# Antibody mutations at the interface with a phage tail assembly protein

Target, a phage tail assembly protein from Actinomycetes (possibly a single domain of it): MPEKTPQDRKAKDGGHRFTVGGKTYTLPAISEDAAAQIPGGYMYDAAMKPDDDMAQLRLAFATLEAAKPSPAALTALKSLPAPQMLEVIGAWMGESSGSSD

Starting antibody Fv, heavy and light variable domains: VH: EVKLEESGGGLVQPGGSMKLSCVASRFTYDQNVMNWVRQSPEKGLEWVAQIQKLVKFLATHYAESVKGRFTISRDDSKSSVYLQMNNLRAEDTGIYYCTGPKMRNWGQGTLVTVSA VL: DIVMTQAAPSVPVTPGESVSISCRSSKSLLYEDGKNDLYWFLQRPGQSPQLLIYRASTRFSGVPDRFSGSGSGTAFTLRISRVEAEDVGVYYCMQSLEPLRTFGAGTKLELK

Modelled complex:
């Protein structure tokens, strides 16, 4: 039986579910239109320097901004301790990187 | 704590093929970047390949000595990374490790021997 | 390719002594963010390599503070104070400035 943590379960409709205080929220799937809004330089830097934490964070936050999560999901995400918040964002972005569906 | 386990090594003749696997105990955000590194007495440690998940995109990089012969791939539903090795040469002999981001996690390695 | 050179193939040491291991690169490893992309690994006999230092001077979690990294540009040093028997093994430097990572040939720390 899978653990409910880490908070990286995939939602049925392609979004990414996470839990805060016993409640479930969803980060929306990253659409092609949203991905197109990510600055190309952030993508380039992240690809060329995979171990550069700042390059990865800039990409992560730009991606989150482009996906336009609901205010409730964003507030819940921001209430997590920083390591947990980053784990949720990373899992969400990772689910969007490979073949979807 | 993520643990990595390589498998698939063995003896192979020059010109042959082999596929290595690396299974992670769990896949987390920080496993977006995975590498293969090999080791031989003559060359020491030698980075081989890297695969990184980006938004809607997989980035791969290869050492010049293996380009066109080796292919790194991943299947996150199985918490696995693979290295397909074709047209193997004696110089490819070594212990192959998979590693995580910043090379902070290393498996135990799997031995590949290319010999006539 | 960036060539990494560890000039000493081995360094003898008596437990309790301090030792330094050198590494040089054929190009500056200073990245745009002001940090040097130089890593140090230890491989004990019969074991896989383990990360000690990343970004030239940052200790990885769980690494004792008697290990320290320094240097900038093309010249780097790993210092081990008060060497213990468990520190025996081969020390490798690696550059991560370019996607094509390269390692030094290693420096073996041996007990006298």
């Amino acid at each position: 039986m899978p653990e409910k943590t880490p908070q990286d379960r995939k939602a049925k409709d392609g979004g990414h579910r996470f839990t805060v205080g016993g409640k479930t929220y969803t980060l929306p799937a990253i659409s092609e239109d949203a991905a197109a809004q990510i600055p190309g330089g952030y993508m380039y830097d992240a690809a060329m320097k995979p171990d550069d934490d700042m390059a990865q964070l800039r990409l992560a936050f730009a991606t989150l901004e482009a996906a336009k999560p609901s205010p409730a999901a964003l507030t819940a995400l921001k209430s997590l301790p920083a390591p947990q918040m980053l784990e949720v964002i990373g899992a969400w972005m990772g689910e969007s990187s490979g073949s979807s569906d | 704590e993520v643990k990595l386990e390589e498998s698939g090594g063995g003896l192979v003749q020059p010109g042959g093929s082999m596929k290595l696997s690396c299974v992670a105990s769990r896949f987390t955000y920080d496993q977006n970047v995975m590498n293969w590194v090999r080791q031989s007495p003559e060359k020491g440690l030698e980075w081989v390949a890297q695969i990184q998940k980006l938004v809607k995109f997989l980035a791969t990089h290869y050492a010049e000595s293996v380009k066109g012969r080796f292919t790194i791939s991943r299947d996150d539903s199985k918490s696995s990374v693979y290295l397909q090795m074709n047209n193997l040469r004696a110089e490819d002999t070594g212990i192959y490790y998979c590693t995580g981001p910043k090379m902070r996690n290393w498996g135990q390695g799997t031995l590949v021997t290319v010999s006539a | 390719d960036i060539v990494m050179t560890q000039a000493a193939p081995s360094v003898p040491v008596t437990p309790g002594e301090s030792v330094s291991i050198s590494c040089r690169s054929s190009k500056s490893l200073l990245y745009e963010d002001g940090k040097n992309d130089l890593y140090w690994f230890l491989q004990r006999p019969g074991q896989s390599p383990q990360l000690l230092i990343y970004r030239a001077s940052t200790r990885f979690s769980g690494v004792p503070d008697r290990f320290s990294g320094s240097g900038s540009g093309t010249a780097f040093t790993l210092r081990i104070s008060r060497v213990e028997a468990e520190d025996v093994g081969v020390y490798y430097c690696m550059q991560s400035l370019e996607p094509l990572r390269t390692f030094g040939a290693g420096t073996k720390l041996e007990l006298k």

The site combines helical surfaces around target Met43, Gln56 and Gly90 with loops that include Lys49 to Asp52 and Gly98 to Asp101. Numbering runs sequentially along each chain; antibody residues are marked heavy or light, and unmarked contact partners belong to the target. All structures and outcomes here come from computation, and none has been measured. Each mutant is built on and compared with the reference, the best design up to that point.

## Heavy Tyr29Trp, Lys53Arg and Phe57Val

Heavy Tyr29, in CDR-H1, rests against Glu87 and Gly90. In CDR-H2, heavy Lys53 contacts Gly94 and Ser97, and heavy Phe57 grazes Ser97.

The mutant ranks higher and becomes the reference. Heavy Trp29 lies against Asp53, Gln56, Leu57 and Leu86, heavy Arg53 hydrogen-bonds to Ser97, and heavy Val57 has no stable partner. The larger ring may bridge the helices better, though its contribution is not isolated.

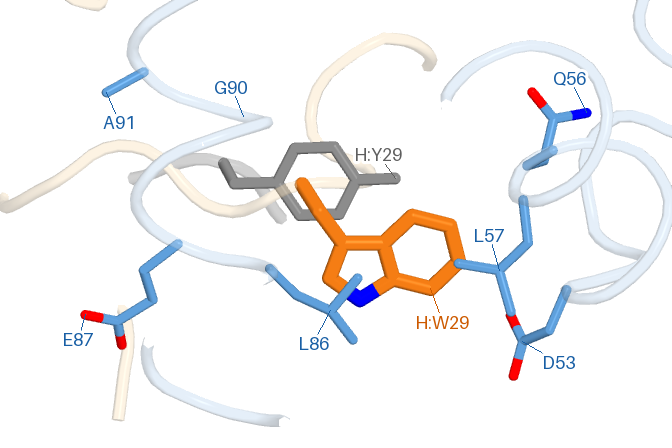
Heavy Tyr29Trp (old side chain gray, new orange) with target Gln56, Leu57, Leu86 and Glu87 (blue). Only one of the repeated predictions is pictured each time, with dashes for its possible hydrogen bonds; only those that persist from model to model count as bonds in the text.

## Heavy Gln52Ala, light Tyr31Asp and Tyr39Ala

Heavy Gln52 hydrogen-bonds to the Ala46 backbone. In CDR-L1, light Tyr31 leans on Lys49 and light Tyr39 hydrogen-bonds to Asp51.

Together these mutations are predicted to diminish binding. None of the replacements holds a contact, probably because they are too short to reach.

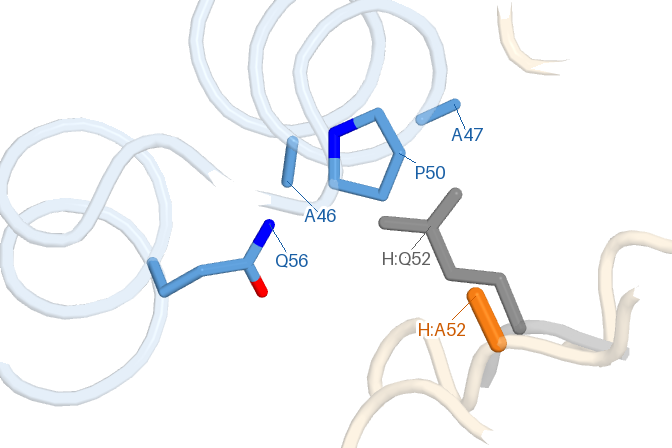
Heavy Gln52Ala with target Ala46, Ala47, Pro50 and Gln56.

## Heavy Leu54Arg and light Arg101Met

Heavy Leu54 sits against Met43, Ala46 and Ala47, while light Arg101, in CDR-L3, forms a salt bridge with Asp51.

This pair ranks far lower, and no reliable binding mode emerges. Placing a charge on a nonpolar patch and removing the partner of an acid could both be costly.

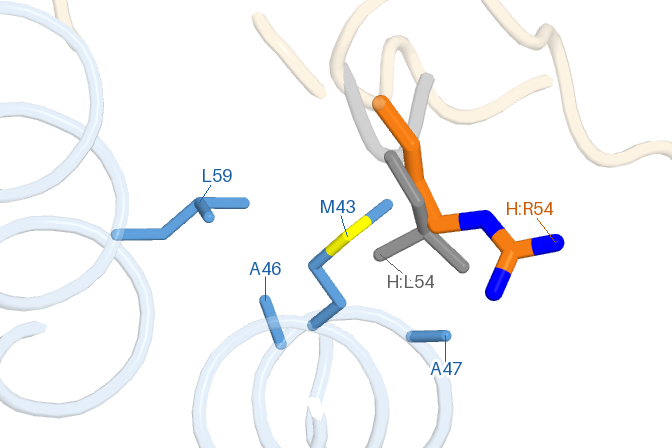
Heavy Leu54Arg with target Met43, Ala46, Ala47 and Leu59.

## Heavy Trp29Tyr and Lys56Phe

Heavy Trp29 spans Asp53, Gln56, Leu57 and Leu86. Heavy Lys56 touches Ile30 and hydrogen-bonds to its backbone.

The mutant ranks lower. Heavy Tyr29 keeps much of the packing and bonds to the Leu57 backbone, but heavy Phe56 moves to Ala35. Its side chain cannot donate a hydrogen bond, which may account for the drop.

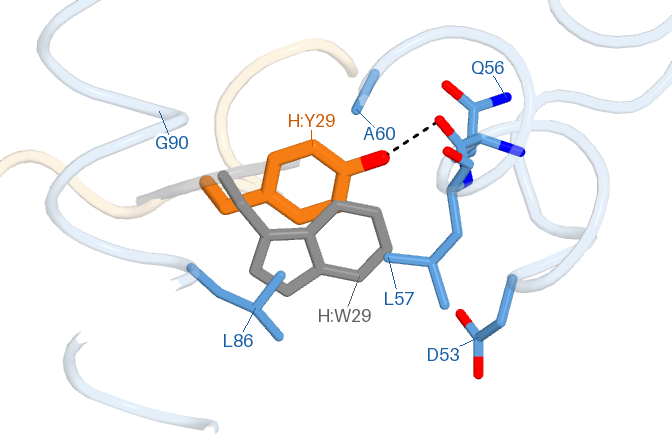
Heavy Trp29Tyr with target Gln56, Leu57, Ala60 and Leu86.

## Heavy Asn32Tyr

Heavy Asn32, in CDR-H1, hydrogen-bonds to Gln56.

This single mutation is predicted to boost binding and joins the reference. Heavy Tyr32 lays its ring against Gln56 and hydrogen-bonds to Asp53 and the Pro50 backbone. Tyrosine apparently supplies both reach and packing surface while retaining a polar tip.

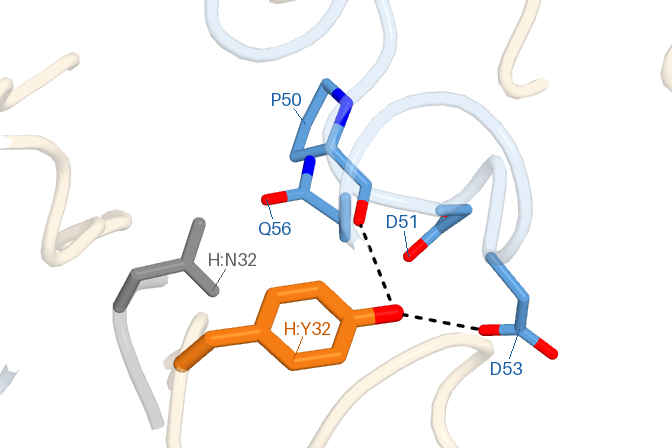
Heavy Asn32Tyr with target Pro50, Asp51, Asp53 and Gln56.

## Heavy Lys102Glu, light Tyr31His and Tyr39Ser

Heavy Lys102, in CDR-H3, hydrogen-bonds to Asp51 and pairs with Asp53. Light Tyr31 contacts Lys49, and light Tyr39 now only brushes Asp51.

The combination ranks lower. Heavy Glu102 keeps a backbone bond to Asp51 but brings a like charge beside it, and both light-chain contacts fade. Repulsion is a plausible cause, even though heavy Arg104 takes over the Asp53 salt bridge.

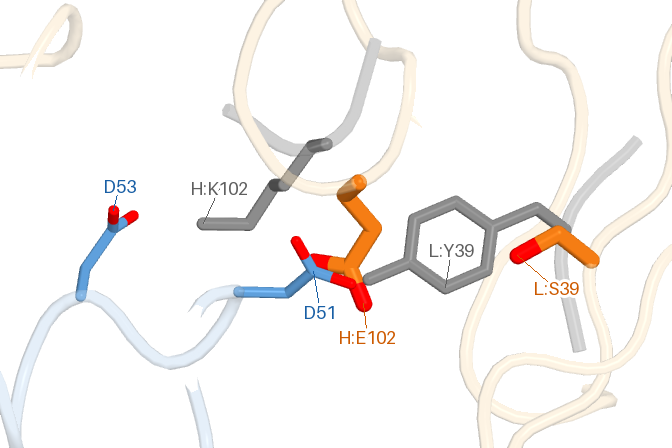
Heavy Lys102Glu and light Tyr39Ser with target Asp51 and Asp53.

## Heavy Leu54Asp and Lys56Asn

Heavy Leu54 covers Met43, Ala46 and Ala47, and heavy Lys56 contacts Ile30 and Glu32. Both bond to Ser97 through their backbones.

Predicted binding diminishes. Heavy Asp54 leaves the nonpolar patch for Ser97, and heavy Asn56 shifts to Met43 and Leu59. The cost of burying a carboxylate may drive this rearrangement.

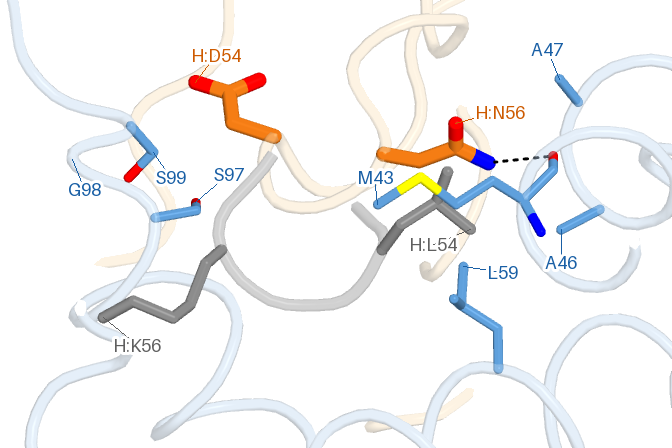
Heavy Lys56Asn and Leu54Asp, with the old binder laid onto the new pose, beside target Met43, Ala46, Leu59 and Ser97.

## Heavy Phe27Leu and Thr28Ile, light Ser96Arg

Heavy Phe27 has no stable contact in this reference, heavy Thr28 skims Glu87, and light Ser96 lies at the edge of Lys49 and Asp51.

The result ranks lower. Heavy Leu27 grazes Glu87, heavy Ile28 meets Gly90 and Ala91, and light Arg96 bonds to the Asp51 backbone. However, heavy Tyr32 loses its Pro50 bond, so the new contacts may come at the expense of existing ones.

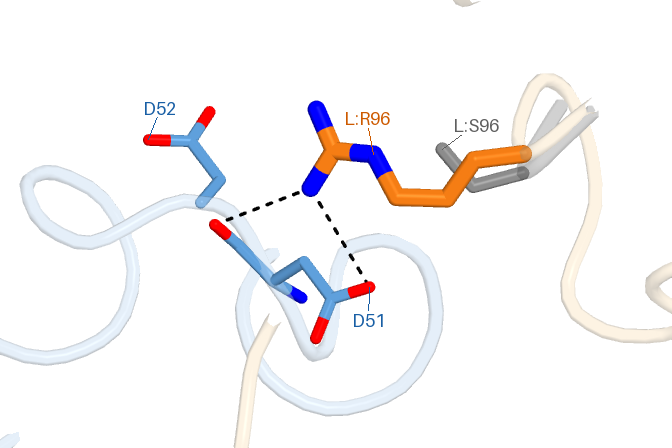
Light Ser96Arg with target Asp51 and Asp52.

## Heavy Leu54Met and Val57Ala, light Tyr31Ile

Heavy Leu54 occupies its nonpolar patch, heavy Val57 lightly touches Met43 and Ser97, and light Tyr31 rests on Lys49.

These mutations are predicted to diminish binding sharply. Heavy Met54 retains Met43 and Ala47 but not Ala46, heavy Ala57 only grazes Ser97, and light Ile31 loses Lys49. Hydrogen bonds from heavy Tyr32 and Lys56 also lapse, but the contacts do not fully explain so large a drop.

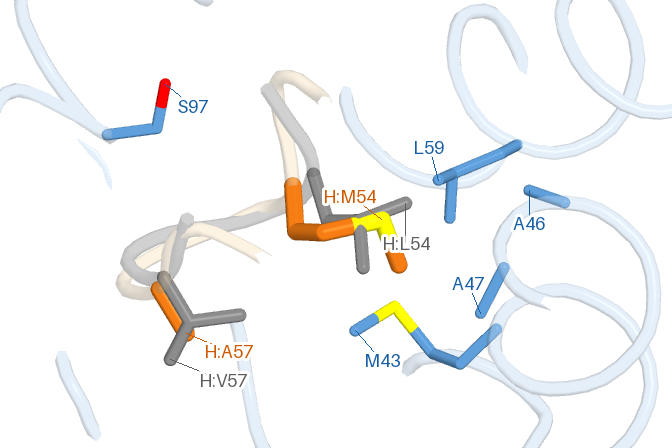
Heavy Leu54Met and Val57Ala with target Met43, Ala46, Ala47 and Ser97.

## Heavy Phe27Tyr and Gln52Arg, light Tyr31Asp

Heavy Phe27 lacks a stable partner, heavy Gln52 contacts Pro50 and bonds to the Ala46 backbone, and light Tyr31 touches Lys49.

The mutant falls far lower in rank. Heavy Tyr27 engages Gly90 and Ala91, heavy Arg52 bonds to the Ala47 backbone, and light Asp31 again fails to engage Lys49. Heavy Leu54 loses Met43 and heavy Lys56 its packing on Ile30, suggesting that the longer arginine unsettles CDR-H2.

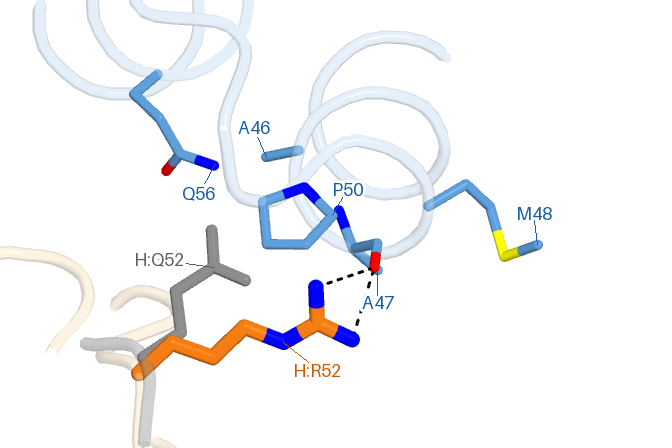
Heavy Gln52Arg with target Ala46, Ala47, Pro50 and Gln56.

## Light Ser96Thr and Pro99Leu

In CDR-L3, light Ser96 is only marginally in contact with Lys49 and Asp51, and light Pro99 has no consistent partner.

The pair ranks higher, and both mutations enter the reference. Light Thr96 hydrogen-bonds to Asp51, while light Leu99 reaches Met48 and Pro50. A small hydroxyl group and a longer nonpolar side chain seem to match the two sides of this target segment, although neither is tested alone.

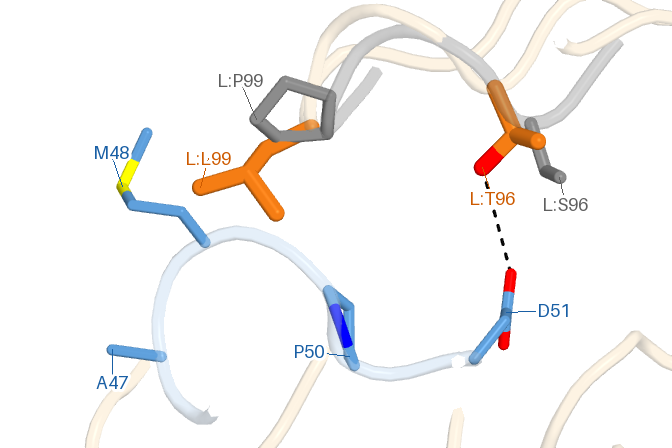
Light Pro99Leu and Ser96Thr with target Met48, Pro50 and Asp51.

## Heavy Gln50Phe and Leu58Gln, light Arg101Met

Heavy Gln50 touches Pro50, heavy Leu58 lies along Ser97 and Ser100, and light Arg101 pairs with Asp51.

Predicted binding diminishes greatly. The antibody shifts on the target: heavy Phe50 keeps Pro50, but heavy Gln58 only skims Ser97 and Gly98, and light Met101 is unengaged. Both mutants carrying light Met101 fare poorly, which suggests that the salt bridge matters.

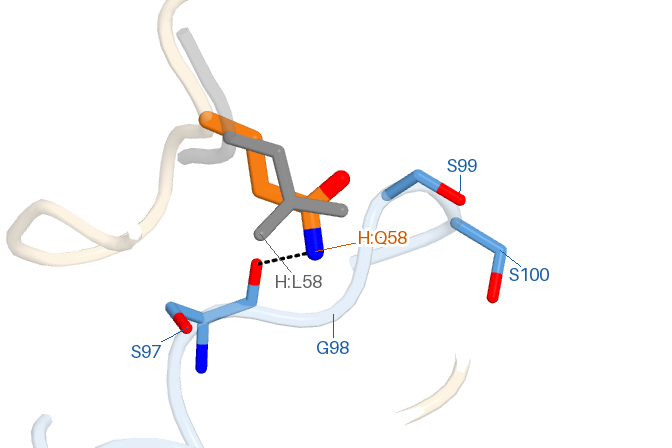
Heavy Leu58Gln with target Ser97, Gly98, Ser99 and Ser100.

## Heavy Phe27Pro and Leu58Phe

Heavy Phe27 now rests on Gly90 and Ala91, and heavy Leu58 on Ser97 and Ser100.

The ranking is essentially unchanged, and the reference stays. Heavy Pro27 merely brushes Glu87, whereas heavy Phe58 adds Ser99. That gain may offset losses, which include the salt bridge between heavy Lys56 and Glu32.

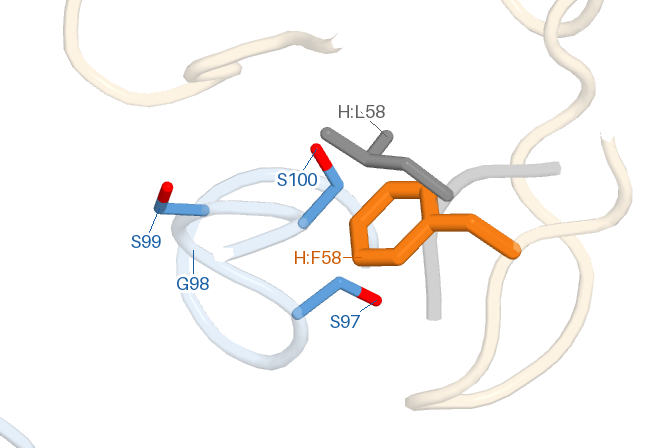
Heavy Leu58Phe with target Ser97, Gly98, Ser99 and Ser100.

## Heavy Tyr32Asn, Arg53Lys and Val55Leu

Heavy Tyr32 engages Pro50, Asp53 and Gln56, and heavy Arg53 lies along Gly90, Met93 and Gly94. Heavy Val55 nestles among Ile38, Met43, Leu59 and Thr63.

This mutant ranks much lower. Heavy Asn32 disengages, heavy Lys53 keeps only Gly94, and heavy Leu55 loses Leu59. Removing the tyrosine, whose benefit was seen alone, probably explains part of the decline.

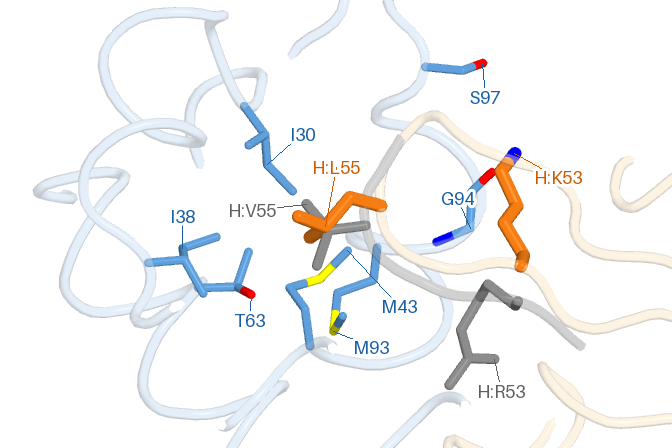
Heavy Val55Leu and Arg53Lys with target Ile38, Met43, Thr63, Met93 and Gly94.

## Heavy Phe27Tyr and Val57Glu, light Tyr31Phe

Heavy Phe27 covers Gly90 and Ala91, heavy Val57 borders Met43 and Ser97, and light Tyr31 contacts Lys49.

A steep fall in binding is predicted. Light Phe31 preserves its contact, but heavy Tyr27 only grazes Glu87 and heavy Glu57 finds no partner. Heavy Leu54 slips from Met43 and Ala46 toward Leu59, perhaps because the nearby charge disturbs its loop.

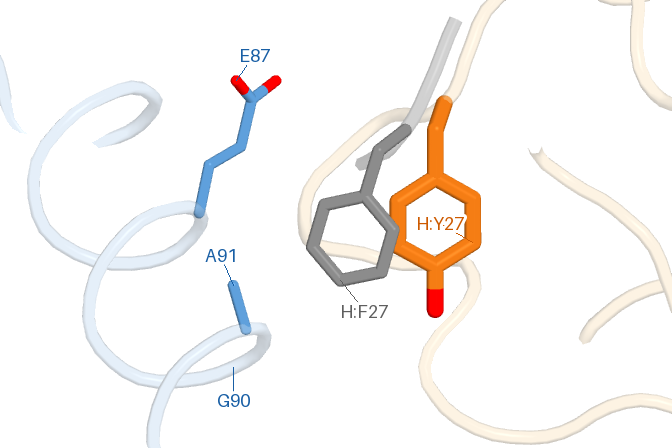
Heavy Phe27Tyr with target Glu87, Gly90 and Ala91.

## Heavy Phe27Tyr, light Tyr39Leu and Leu99Lys

Heavy Phe27 sits on Gly90 and Ala91, light Tyr39 brushes Asp51, and light Leu99 lies against Met48 and Pro50.

The mutant ranks far lower, with no dependable model of the complex. Lysine probably suits the nonpolar surface of Met48 and Pro50 poorly, though heavy Tyr27 also appears only in low-ranking mutants.

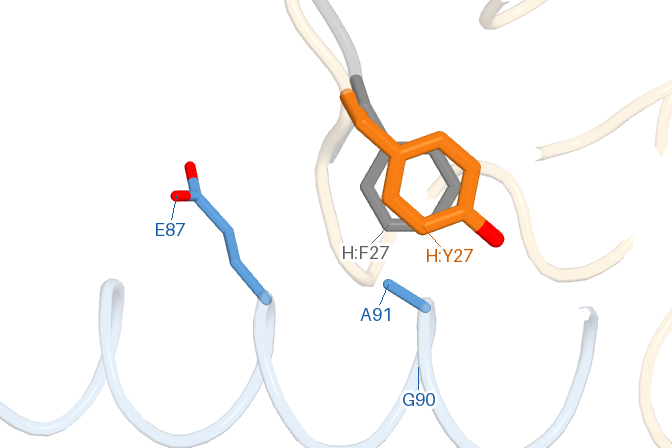
Heavy Phe27Tyr with target Glu87, Gly90 and Ala91.

## Heavy Val55Ile and Lys56Asn

Heavy Val55 fits among Ile38, Met43, Leu59 and Thr63. Heavy Lys56 bonds to Ile30 and Ser97 and forms a salt bridge with Glu32.

These mutations are predicted to diminish binding substantially. Heavy Ile55 loses Thr63, and heavy Asn56 makes only glancing contact with Ala35 and Ser97. The pocket may be sized for valine, and asparagine lacks the reach and charge of lysine.

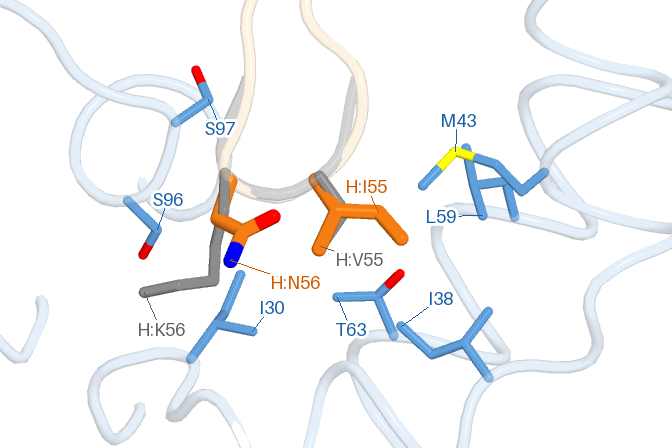
Heavy Val55Ile and Lys56Asn with target Ile30, Ile38, Met43, Leu59 and Thr63.

## Best design and interface requirements

The best design carries heavy Tyr29Trp, Asn32Tyr, Lys53Arg and Phe57Val with light Ser96Thr and Pro99Leu. It ranks far higher than the start, and its interface is predicted with moderate confidence.

Final sequences: VH: EVKLEESGGGLVQPGGSMKLSCVASRFTWDQYVMNWVRQSPEKGLEWVAQIQRLVKVLATHYAESVKGRFTISRDDSKSSVYLQMNNLRAEDTGIYYCTGPKMRNWGQGTLVTVSA VL: DIVMTQAAPSVPVTPGESVSISCRSSKSLLYEDGKNDLYWFLQRPGQSPQLLIYRASTRFSGVPDRFSGSGSGTAFTLRISRVEAEDVGVYYCMQTLELLRTFGAGTKLELK

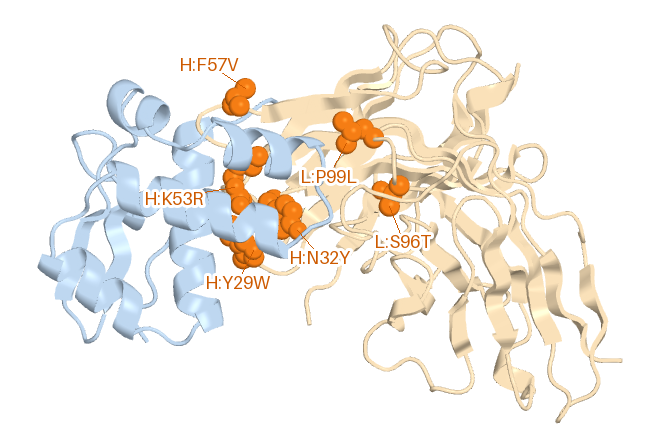
The final complex, with the target pale blue, the binder pale orange and side chains that differ from the start as orange spheres.

The predictions favor large aromatics in CDR-H1: heavy Trp29 across the helices at Leu57 and Leu86, and heavy Tyr32 bonding to Pro50 and Asp53. In CDR-H2, they favor heavy Gln52 at the Ala46 backbone, heavy Arg53 along Gly90 to Gly94, closely fitted heavy Leu54 and Val55 around Met43, and the long, basic heavy Lys56 at Ile30 and Glu32. Target Asp51 and Asp53 appear best served by positive charges at heavy 102 and light 101 and a hydroxyl at light 96. Light Leu99 supplies nonpolar contact with Met48 and Pro50, and light Tyr31 with Lys49.

Changes to avoid, on these predictions, are charges at heavy 54 or light 99, an acid at heavy 102, larger side chains at heavy 55, and loss of heavy Lys56 or light Arg101. Only heavy Asn32Tyr is tested alone, so the other preferences are inferred from combined mutations.